# Nanobody variants against a Streptomyces polyketide cyclase

The target is a polyketide cyclase from Streptomyces: MGSVTGSISISVPFADVFAVVSDPERLPDWCTDFARASRKDGDHWTVDTPFGPVEVRSSADRGTGVVDFRVVSEHGDHRAFTRLIAVSDNESEFVFTRLFGAGEGEAEAPQLLAVIEGRLKALSSLF

The starting nanobody, numbered sequentially along its chain, is: EVQLVESGGRLVRTGGSLRLSCAASGYPKYVLFLGWFRQAPGKEREVVAAIFLSIIPPWYADSVKGRFTISRDNAKNTVYLQMNSLKPEDTAVYYCARDVSRVARDPVPDNMDYWGQGTQVTVSS

Co-folded model of the target and the binder:
């Protein structure tokens, strides 16, 4: 069991970044490697991927800046944990940690980190 | 340079089992898709089984679901395709492939960046 973590500084206010990362409908805007489209489906989101739809659940707490994600699959799930931090009125730090799922380990870590870095760069480019 | 080398293809009887291997040398920094395609005589190359690194679990084409299992050995940088309950319809050249795009795209041959040489699987009556 393990994880990979990436982070990025974004020169915009906390509220602007939080509005994006806390809304699963916005996943196609920054998790471009994964999400083609995202639509609300009862108490979760259905996210379209090249290999079919998947279930995504999330929770967000503006007070702490915590936004957690869970991607549910037929063999279990994998989870990502994020934290948004107000560095100053116009500067935010966003931390993204992805836990290894079944069949993933240290051999996958460089590739998973590259995925995270791509997502963080895409997120930053929205502002 | 990334090289993919398949092995294990051979002649087997209907109902038999076979395990294919795909050893990779050189590993690109980023890989979106690890998987197996096959091309039967007179048909287009089609994706059969995949590991999509943004999402767990493995994906399978309907024609092989329940019979084939894709797996990987992280220490050996090797991907396997375990094929059980083989049918004559599974006769094909099997290829392993990698997609290294940073944007989700269809798992079709034109979108794959690296290919192995192929290994022939023949299932007799």
């Amino acid at each position: 069991m393990g994880s990979v973590t990436g982070s990025i500084s974004i020169s915009v206010p906390f509220a602007d970044v939080f509005a994006v990362v806390s809304d699963p409908e916005r996943l196609p805007d920054w998790c471009t490697d994964f999400a083609r489209a995202s639509r609300k489906d009862g108490d979760h989101w259905t996210v379209d991927t090249p290999f079919g739809p998947v279930e995504v659940r999330s929770s967000a707490d503006r007070g702490t800046g915590v936004v957690d994600f869970r991607v549910v699959s037929e063999h279990g799930d994998h989870r990502a944990f994020t934290r948004l931090i107000a560095v100053s009125d116009n500067e935010s730090e966003f931390v993204f940690t992805r836990l290894f799922g079944a069949g993933e380990g240290e051999a996958e870590a460089p590739q998973l980190l590259a995925v995270i870095e791509g997502r963080l760069k895409a997120l930053s480019s929205l502002f | 340079e990334v090289q993919l080398v398949e092995s294990g293809g051979r002649l087997v009887r209907t109902g038999g089992s076979l395990r294919l291997s795909c050893a990779a040398s050189g590993y690109p920094k980023y890989v979106l898709f690890l998987g197996w395609f096959r091309q039967a005589p007179g048909k287009e190359r089609e994706v059969v089984a995949a590991i999509f690194l943004s999402i767990i679990p493995p994906w399978y084409a309907d024609s092989v679901k329940g019979r084939f299992t894709i797996s990987r050995d992280n220490a050996k940088n090797t991907v396997y395709l375990q094929m059980n309950s083989l049918k004559p319809e599974d006769t094909a050249v099997y290829y392993c492939a990698r997609d290294v795009s940073r944007v989700a795209r269809d798992p079709v041959p034109d979108n794959m960046d690296y290919w192995g040489q192929g290994t022939q699987v023949t299932v007799s009556s």

All structures and effects on binding are computed rather than measured, reflecting how a structure prediction model judges each interface.

## 1. Phenylalanine in place of Leu32

The binder's Leu32, in CDR1, rests against target Asp33. With phenylalanine there, predicted affinity falls, and the starting design remains the baseline. The model cannot place the variant reliably, so we can only infer that a rigid ring fits this spot less well than leucine.

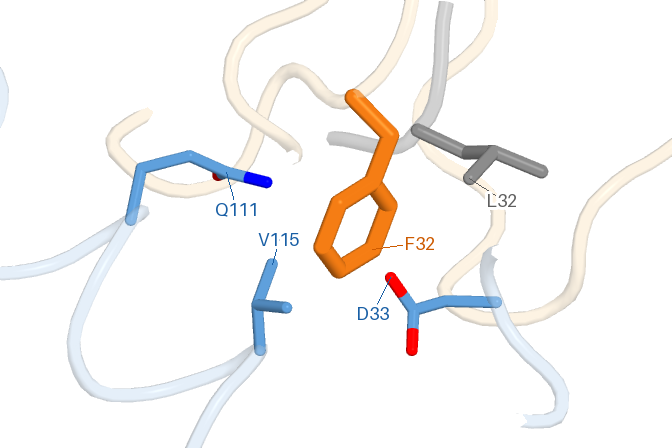
Phenylalanine (orange) in place of binder Leu32 (gray), with target Asp33, Gln111 and Val115 in blue. Each close-up shows one of several predicted models, with close polar atoms joined by dashes; the text goes by what most predictions agree on, which may be fewer bonds.

## 2. Threonine in place of Ile55

Ile55 in CDR2 only grazes target Thr49. Threonine leaves predicted affinity about level and is not kept. It packs against target Phe34, while binder Ser54 gains a backbone hydrogen bond to target Arg98 and binder Ile56 trades target Glu104 for Thr49. The loop seems to rearrange its contacts without net gain.

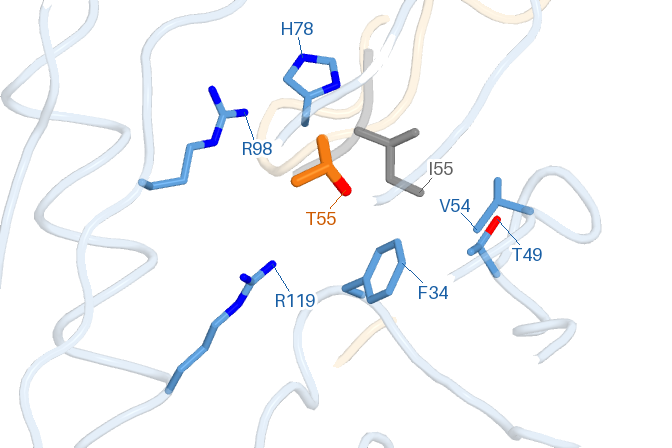
Threonine in place of binder Ile55, with target Phe34, Thr49 and Arg98.

## 3. Methionine in place of Phe33, arginine in place of Ser54

Phe33 in CDR1 lies against target Phe51, and Ser54 in CDR2 hydrogen-bonds to target Asp33 and touches Phe34. The double mutation comes out behind in the prediction, with no dependable binding geometry. Arginine may be too large for the serine's space, though either mutation could be responsible.

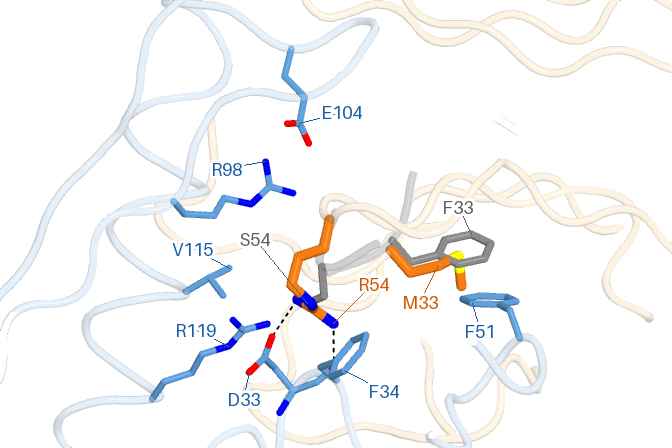
Methionine and arginine in place of binder Phe33 and Ser54, with target Asp33, Phe34 and Phe51.

## 4. Valine in place of Phe33

This step changes only the binder's Phe33, whose ring meets target Phe51. Predicted binding is essentially unchanged, and the baseline stays. Valine still reaches the target's ring, suggesting that this contact needs a hydrophobic group but not necessarily an aromatic one.

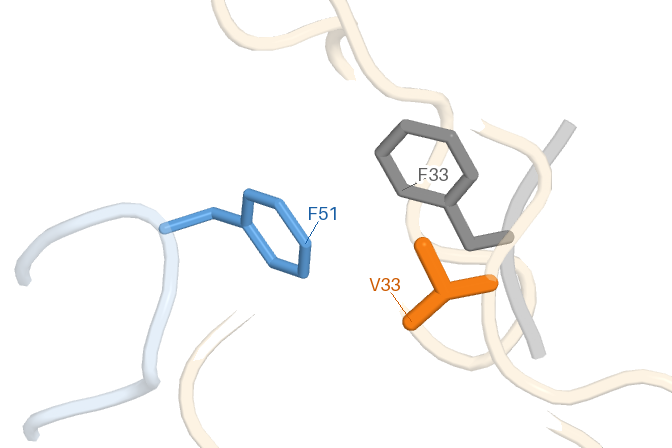
Valine in place of binder Phe33, with target Phe51.

## 5. Valine in place of Leu32

Valine shortens the CDR1 side chain that leans on target Asp33. The variant is predicted to bind more weakly, and its position on the target is uncertain. Since a larger and a smaller hydrophobic residue both lose here, leucine's particular shape probably matters.

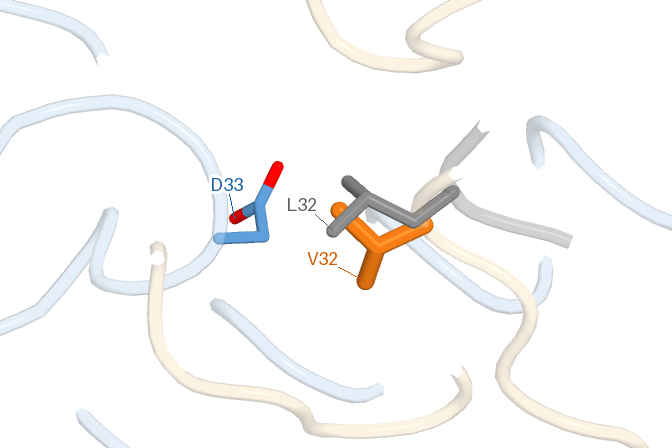
Valine in place of binder Leu32, with target Asp33.

## 6. Arginine in place of Lys29

Lys29 in CDR1 brushes Gln111 and Ala114 on a target helix. Arginine makes no appreciable difference in the prediction, so lysine stays. The new side chain only skims target Gln111, as one might expect at a tolerant edge position. Elsewhere, binder Lys65 gains a salt bridge to target Glu74, and binder Ile56 leaves target Glu104.

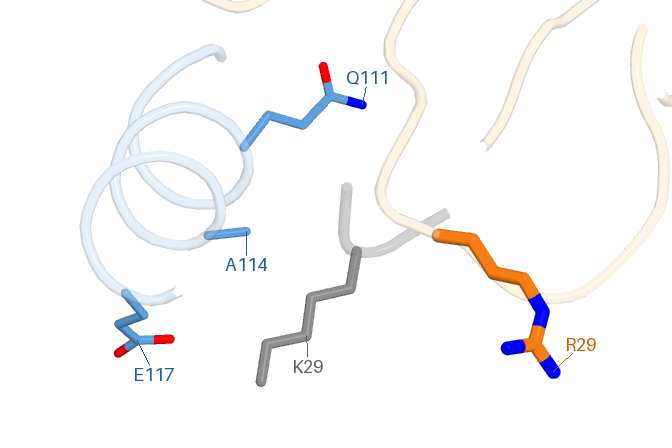
Arginine in place of binder Lys29, with target Gln111, Ala114 and Glu117.

## 7. Alanine in place of Arg102

Arg102 in CDR3 hydrogen-bonds to the backbone of target Ala114. Cutting it back to alanine is expected to reduce affinity. No trustworthy complex emerges, but a methyl group has neither arginine's reach nor its donors, so losing that tie to the helix is a plausible cause.

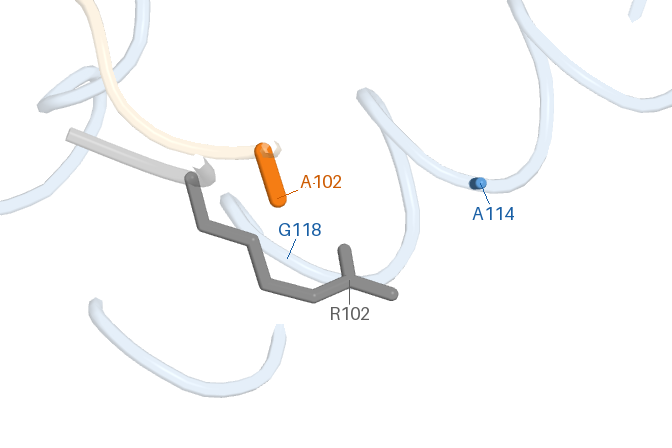
Alanine in place of binder Arg102, with target Ala114 and Gly118.

## 8. Leucine in place of Pro57

Pro57 in CDR2 sits against His75 in a target loop. With leucine, predicted affinity rises sharply, and this variant becomes the baseline.

Leucine keeps that contact, and its neighbours gain others: binder Phe52 now packs against target Phe34 and Thr49, and binder Ile55 makes a backbone hydrogen bond to target His78. Proline restricts the backbone, so replacing it may let CDR2 settle more closely onto the target.

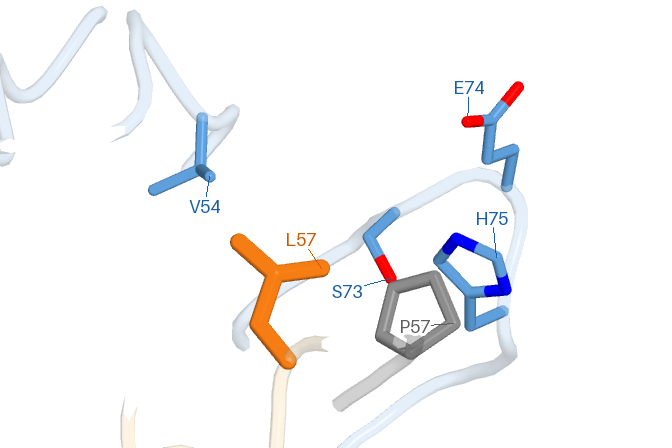
Leucine in place of binder Pro57, with target Val54, Ser73 and His75.

## 9. Isoleucine in place of Phe33

On the new baseline, binder Phe33 still meets target Phe51. Isoleucine comes out ahead in the prediction and is carried forward with Leu57.

It holds the same contact, and binder Leu57 now reaches that ring too. Framework Asn74 gains packing against target Glu108, while binder Leu53 and Ile56 lose theirs against target Gln111 and Leu112, respectively. A smaller side chain may let the binder close around target Phe51. Valine was neutral on the earlier baseline, so either isoleucine's extra carbon or the altered CDR2 could explain the difference.

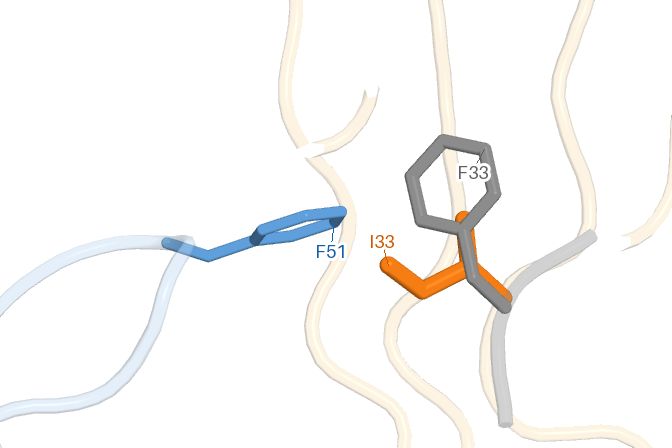
Isoleucine in place of binder Phe33, with target Phe51.

## 10. Methionine in place of Asp106, lysine in place of Pro107

In CDR3, Asp106 forms a salt bridge with target Arg36, and Pro107 lies against target Phe51. Predicted affinity falls steeply when both change, and the model finds no convincing way to seat the binder. The pair removes a complementary charge, adds a positive one nearby and gives up a rigid hydrophobic contact. Any of these could contribute.

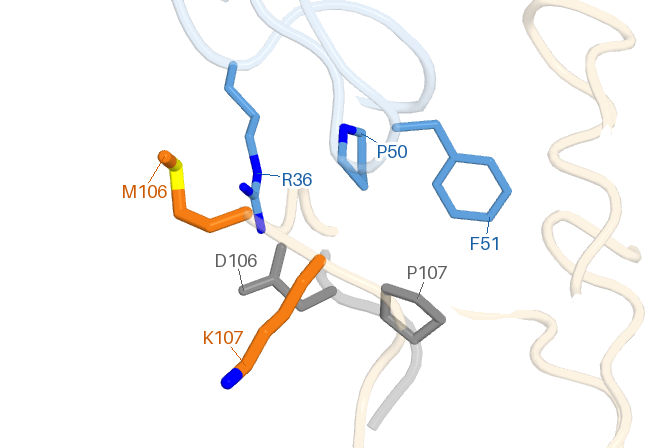
Methionine and lysine in place of binder Asp106 and Pro107, laid onto the earlier design's pose, with target Arg36, Pro50 and Phe51.

## 11. Asparagine in place of Arg105

Arg105 in CDR3 makes only glancing contact with target Arg36 and Pro50. The asparagine variant is predicted to bind more weakly. Its own contacts remain marginal, while binder Ala104 gains a backbone hydrogen bond to target Arg36 and binder Asn74 loses its packing against target Glu108. These small shifts do not clearly explain the loss.

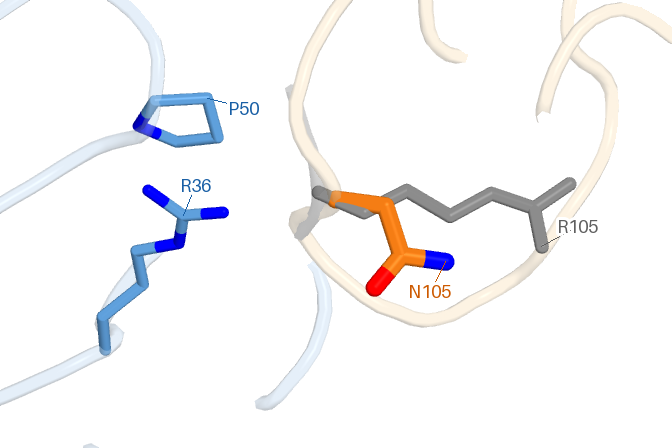
Asparagine in place of binder Arg105, with target Arg36 and Pro50.

## 12. Phenylalanine in place of Tyr30, tyrosine in place of Phe52

Tyr30 in CDR1 covers target Ala114 and Val115, while Phe52 in CDR2 nestles among target Phe34, Thr49, Pro50 and Phe51. Together the mutations are expected to reduce affinity.

Binder Phe30 keeps the helix contacts, and Tyr52 hydrogen-bonds to the backbone of target Asp33 and Phe34. However, binder residues 52 and 54 no longer pack against target Phe34, and binder Ile55 and Asn74 lose packing too. Burying the new hydroxyl may cost more than its bonds return, although the mutation at position 30 could also contribute.

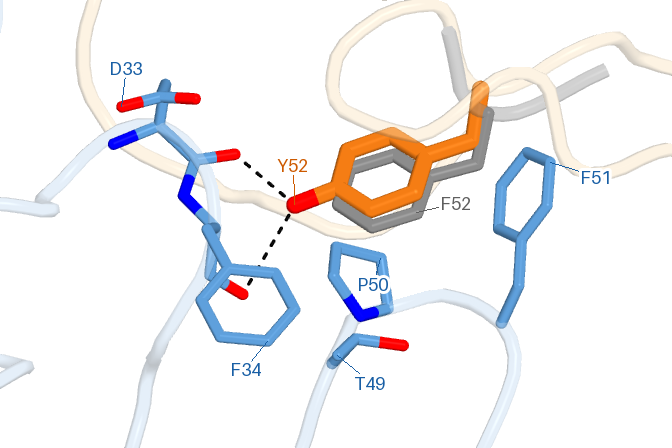
Tyrosine in place of binder Phe52, with target Asp33, Phe34, Thr49, Pro50 and Phe51.

## 13. Isoleucine in place of Leu53, asparagine in place of Ile56

In CDR2, Leu53 scarcely reaches target Gln111, and Ile56 rests on target Glu104. This variant is predicted to bind more tightly, and both mutations join the baseline.

Asn56 stays against target Glu104 and adds a hydrogen bond to the backbone of target Ala102, while Ile53 makes only light contacts. Framework Arg72 and Asn74 gain hydrogen bonds to target Gln111 as binder Val31 loses one, and binder Ser54 lets go of target Asp33 and Phe34. An amide plausibly suits the polar loop around target Glu104 better than a hydrocarbon does, but neither mutation is tested alone.

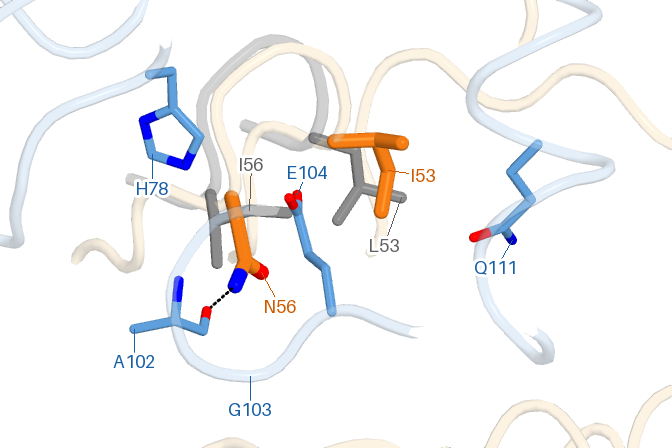
Isoleucine and asparagine in place of binder Leu53 and Ile56, with target Ala102, Glu104 and Gln111.

## 14. Glycine in place of Ile55, aspartate in place of Asn56

Binder Ile55 now touches target Phe34 and makes a backbone hydrogen bond to His78, while binder Asn56 engages target Ala102 and Glu104. The pair comes out far behind in the prediction.

Gly55 retains only a faint contact with target His78, and Asp56 loses the bond to target Ala102 while bringing a negative charge close to Glu104. Binder Ser54 regains its bond to target Asp33, but lost packing, a looser backbone and repulsion probably outweigh that in some combination.

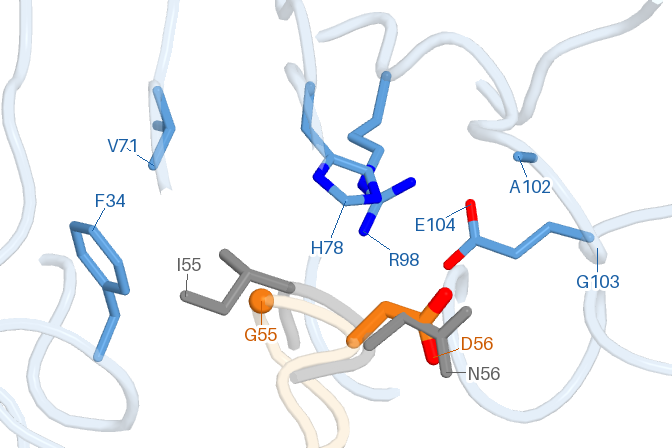
Glycine and aspartate in place of binder Ile55 and Asn56, with target Phe34, His78, Ala102 and Glu104.

## 15. Leucine in place of Ile55, lysine in place of Arg105

Binder Ile55 contacts target Phe34 and His78, and binder Arg105 lies at the fringe of target Arg36 and Pro50. Predicted affinity falls with these two conservative mutations.

Leu55 packs against target Phe34, Val54 and Val71 but lacks the backbone bond to His78, and Lys105 stays peripheral. Binder Ser54 gains contacts, Ala104 exchanges one, and Phe52 loses target Thr49. The changed branching may shift CDR2 unfavorably, though step 11 suggests that losing Arg105 can itself be costly.

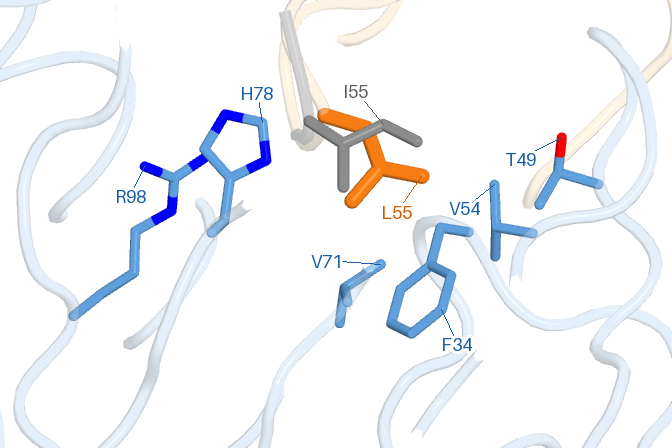
Leucine in place of binder Ile55, with target Phe34, Val54, Val71 and His78.

## 16. Histidine in place of Ala104

Ala104 in CDR3 shares a backbone-to-backbone hydrogen bond with target Thr32 and tucks against target Asp33 and Pro50. Histidine is expected to reduce affinity.

It keeps the backbone bond, adds hydrogen bonds to target Arg36 and the Ala35 backbone, and packs against Arg36 and Pro50 while leaving Asp33. Binder Ser54 also gains contacts. These gains do not account for the result; perhaps fitting a polar ring into alanine's space carries a larger penalty.

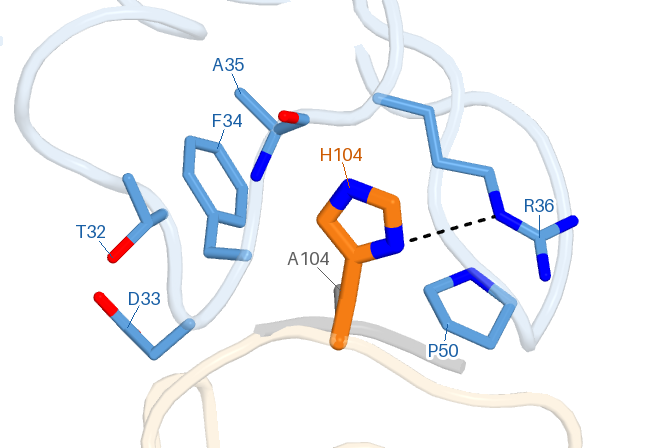
Histidine in place of binder Ala104, with target Thr32, Asp33, Ala35, Arg36 and Pro50.

## 17. Histidine in place of Leu32

Binder Leu32 still leans on target Asp33. With histidine, the design comes out behind in the prediction. The contact survives, and binder Arg102 additionally touches target Gly118, so no lost contact explains the decline. Taken with phenylalanine and valine, the result suggests a preference for leucine's shape and nonpolar character.

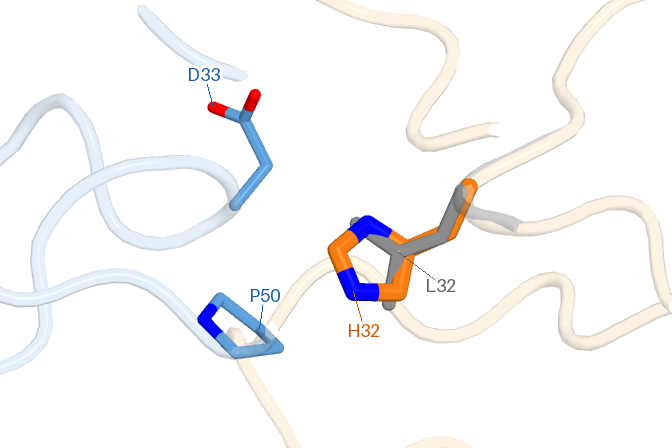
Histidine in place of binder Leu32, with target Asp33 and Pro50.

## 18. Leucine in place of Ile51

The binder's Ile51, in CDR2, hardly touches the target's Phe51. Predicted affinity holds roughly steady with leucine, and the baseline is retained. The contact remains marginal, which probably explains the tolerance, although binder Asn74 loses its packing against target Glu108.

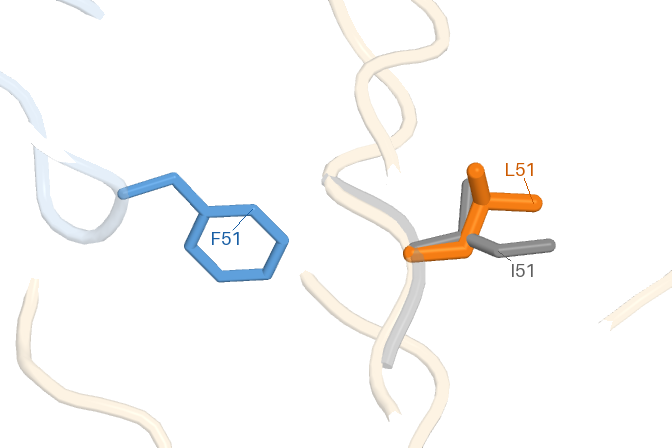
Leucine in place of binder Ile51, with target Phe51.

## The final design and what the target wants

The best design overall comes from step 13 and is predicted to bind far more tightly than the start, with a confidently modelled interface. It carries isoleucine in place of both Phe33 and Leu53, asparagine in place of Ile56, and leucine in place of Pro57.

Its sequence is: EVQLVESGGRLVRTGGSLRLSCAASGYPKYVLILGWFRQAPGKEREVVAAIFISINLPWYADSVKGRFTISRDNAKNTVYLQMNSLKPEDTAVYYCARDVSRVARDPVPDNMDYWGQGTQVTVSS

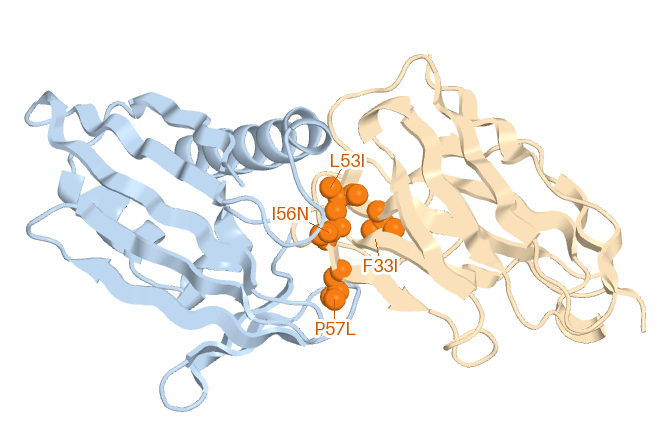
The final complex, with the target pale blue, the binder pale orange and the side chains that differ from the start as orange spheres.

The predictions favor a hydrophobic collar around target Phe51, formed by binder Ile33, Ala50, Phe52, Leu57, Trp59 and Pro107. Leucine in place of Pro57, which also meets target His75, gives the largest predicted gain, and isoleucine at position 33 adds to it. Elsewhere in CDR2, they favor Ile55 against target Phe34 with its backbone bond to target His78, and a neutral amide at position 56 beside target Ala102 and Glu104, tested together with Ile53.

Around this core, the favored design holds the target helix through Tyr30, the long donor side chain of Arg102, and framework Arg72 and Asn74. It keeps leucine at binder position 32, a small residue at 104, arginine at 105, and an acid at 106 opposite target Arg36.

The predictions argue against rings or a shorter side chain at binder position 32, truncating Arg102, and histidine at 104. From paired mutations, and so less certainly, they also disfavor arginine at 54, a hydroxyl on Phe52, glycine at 55, an acid facing target Glu104, and replacing binder Asp106 and Pro107. Extra hydrogen bonds alone are a poor guide here, since several variants gain them and still lose predicted affinity.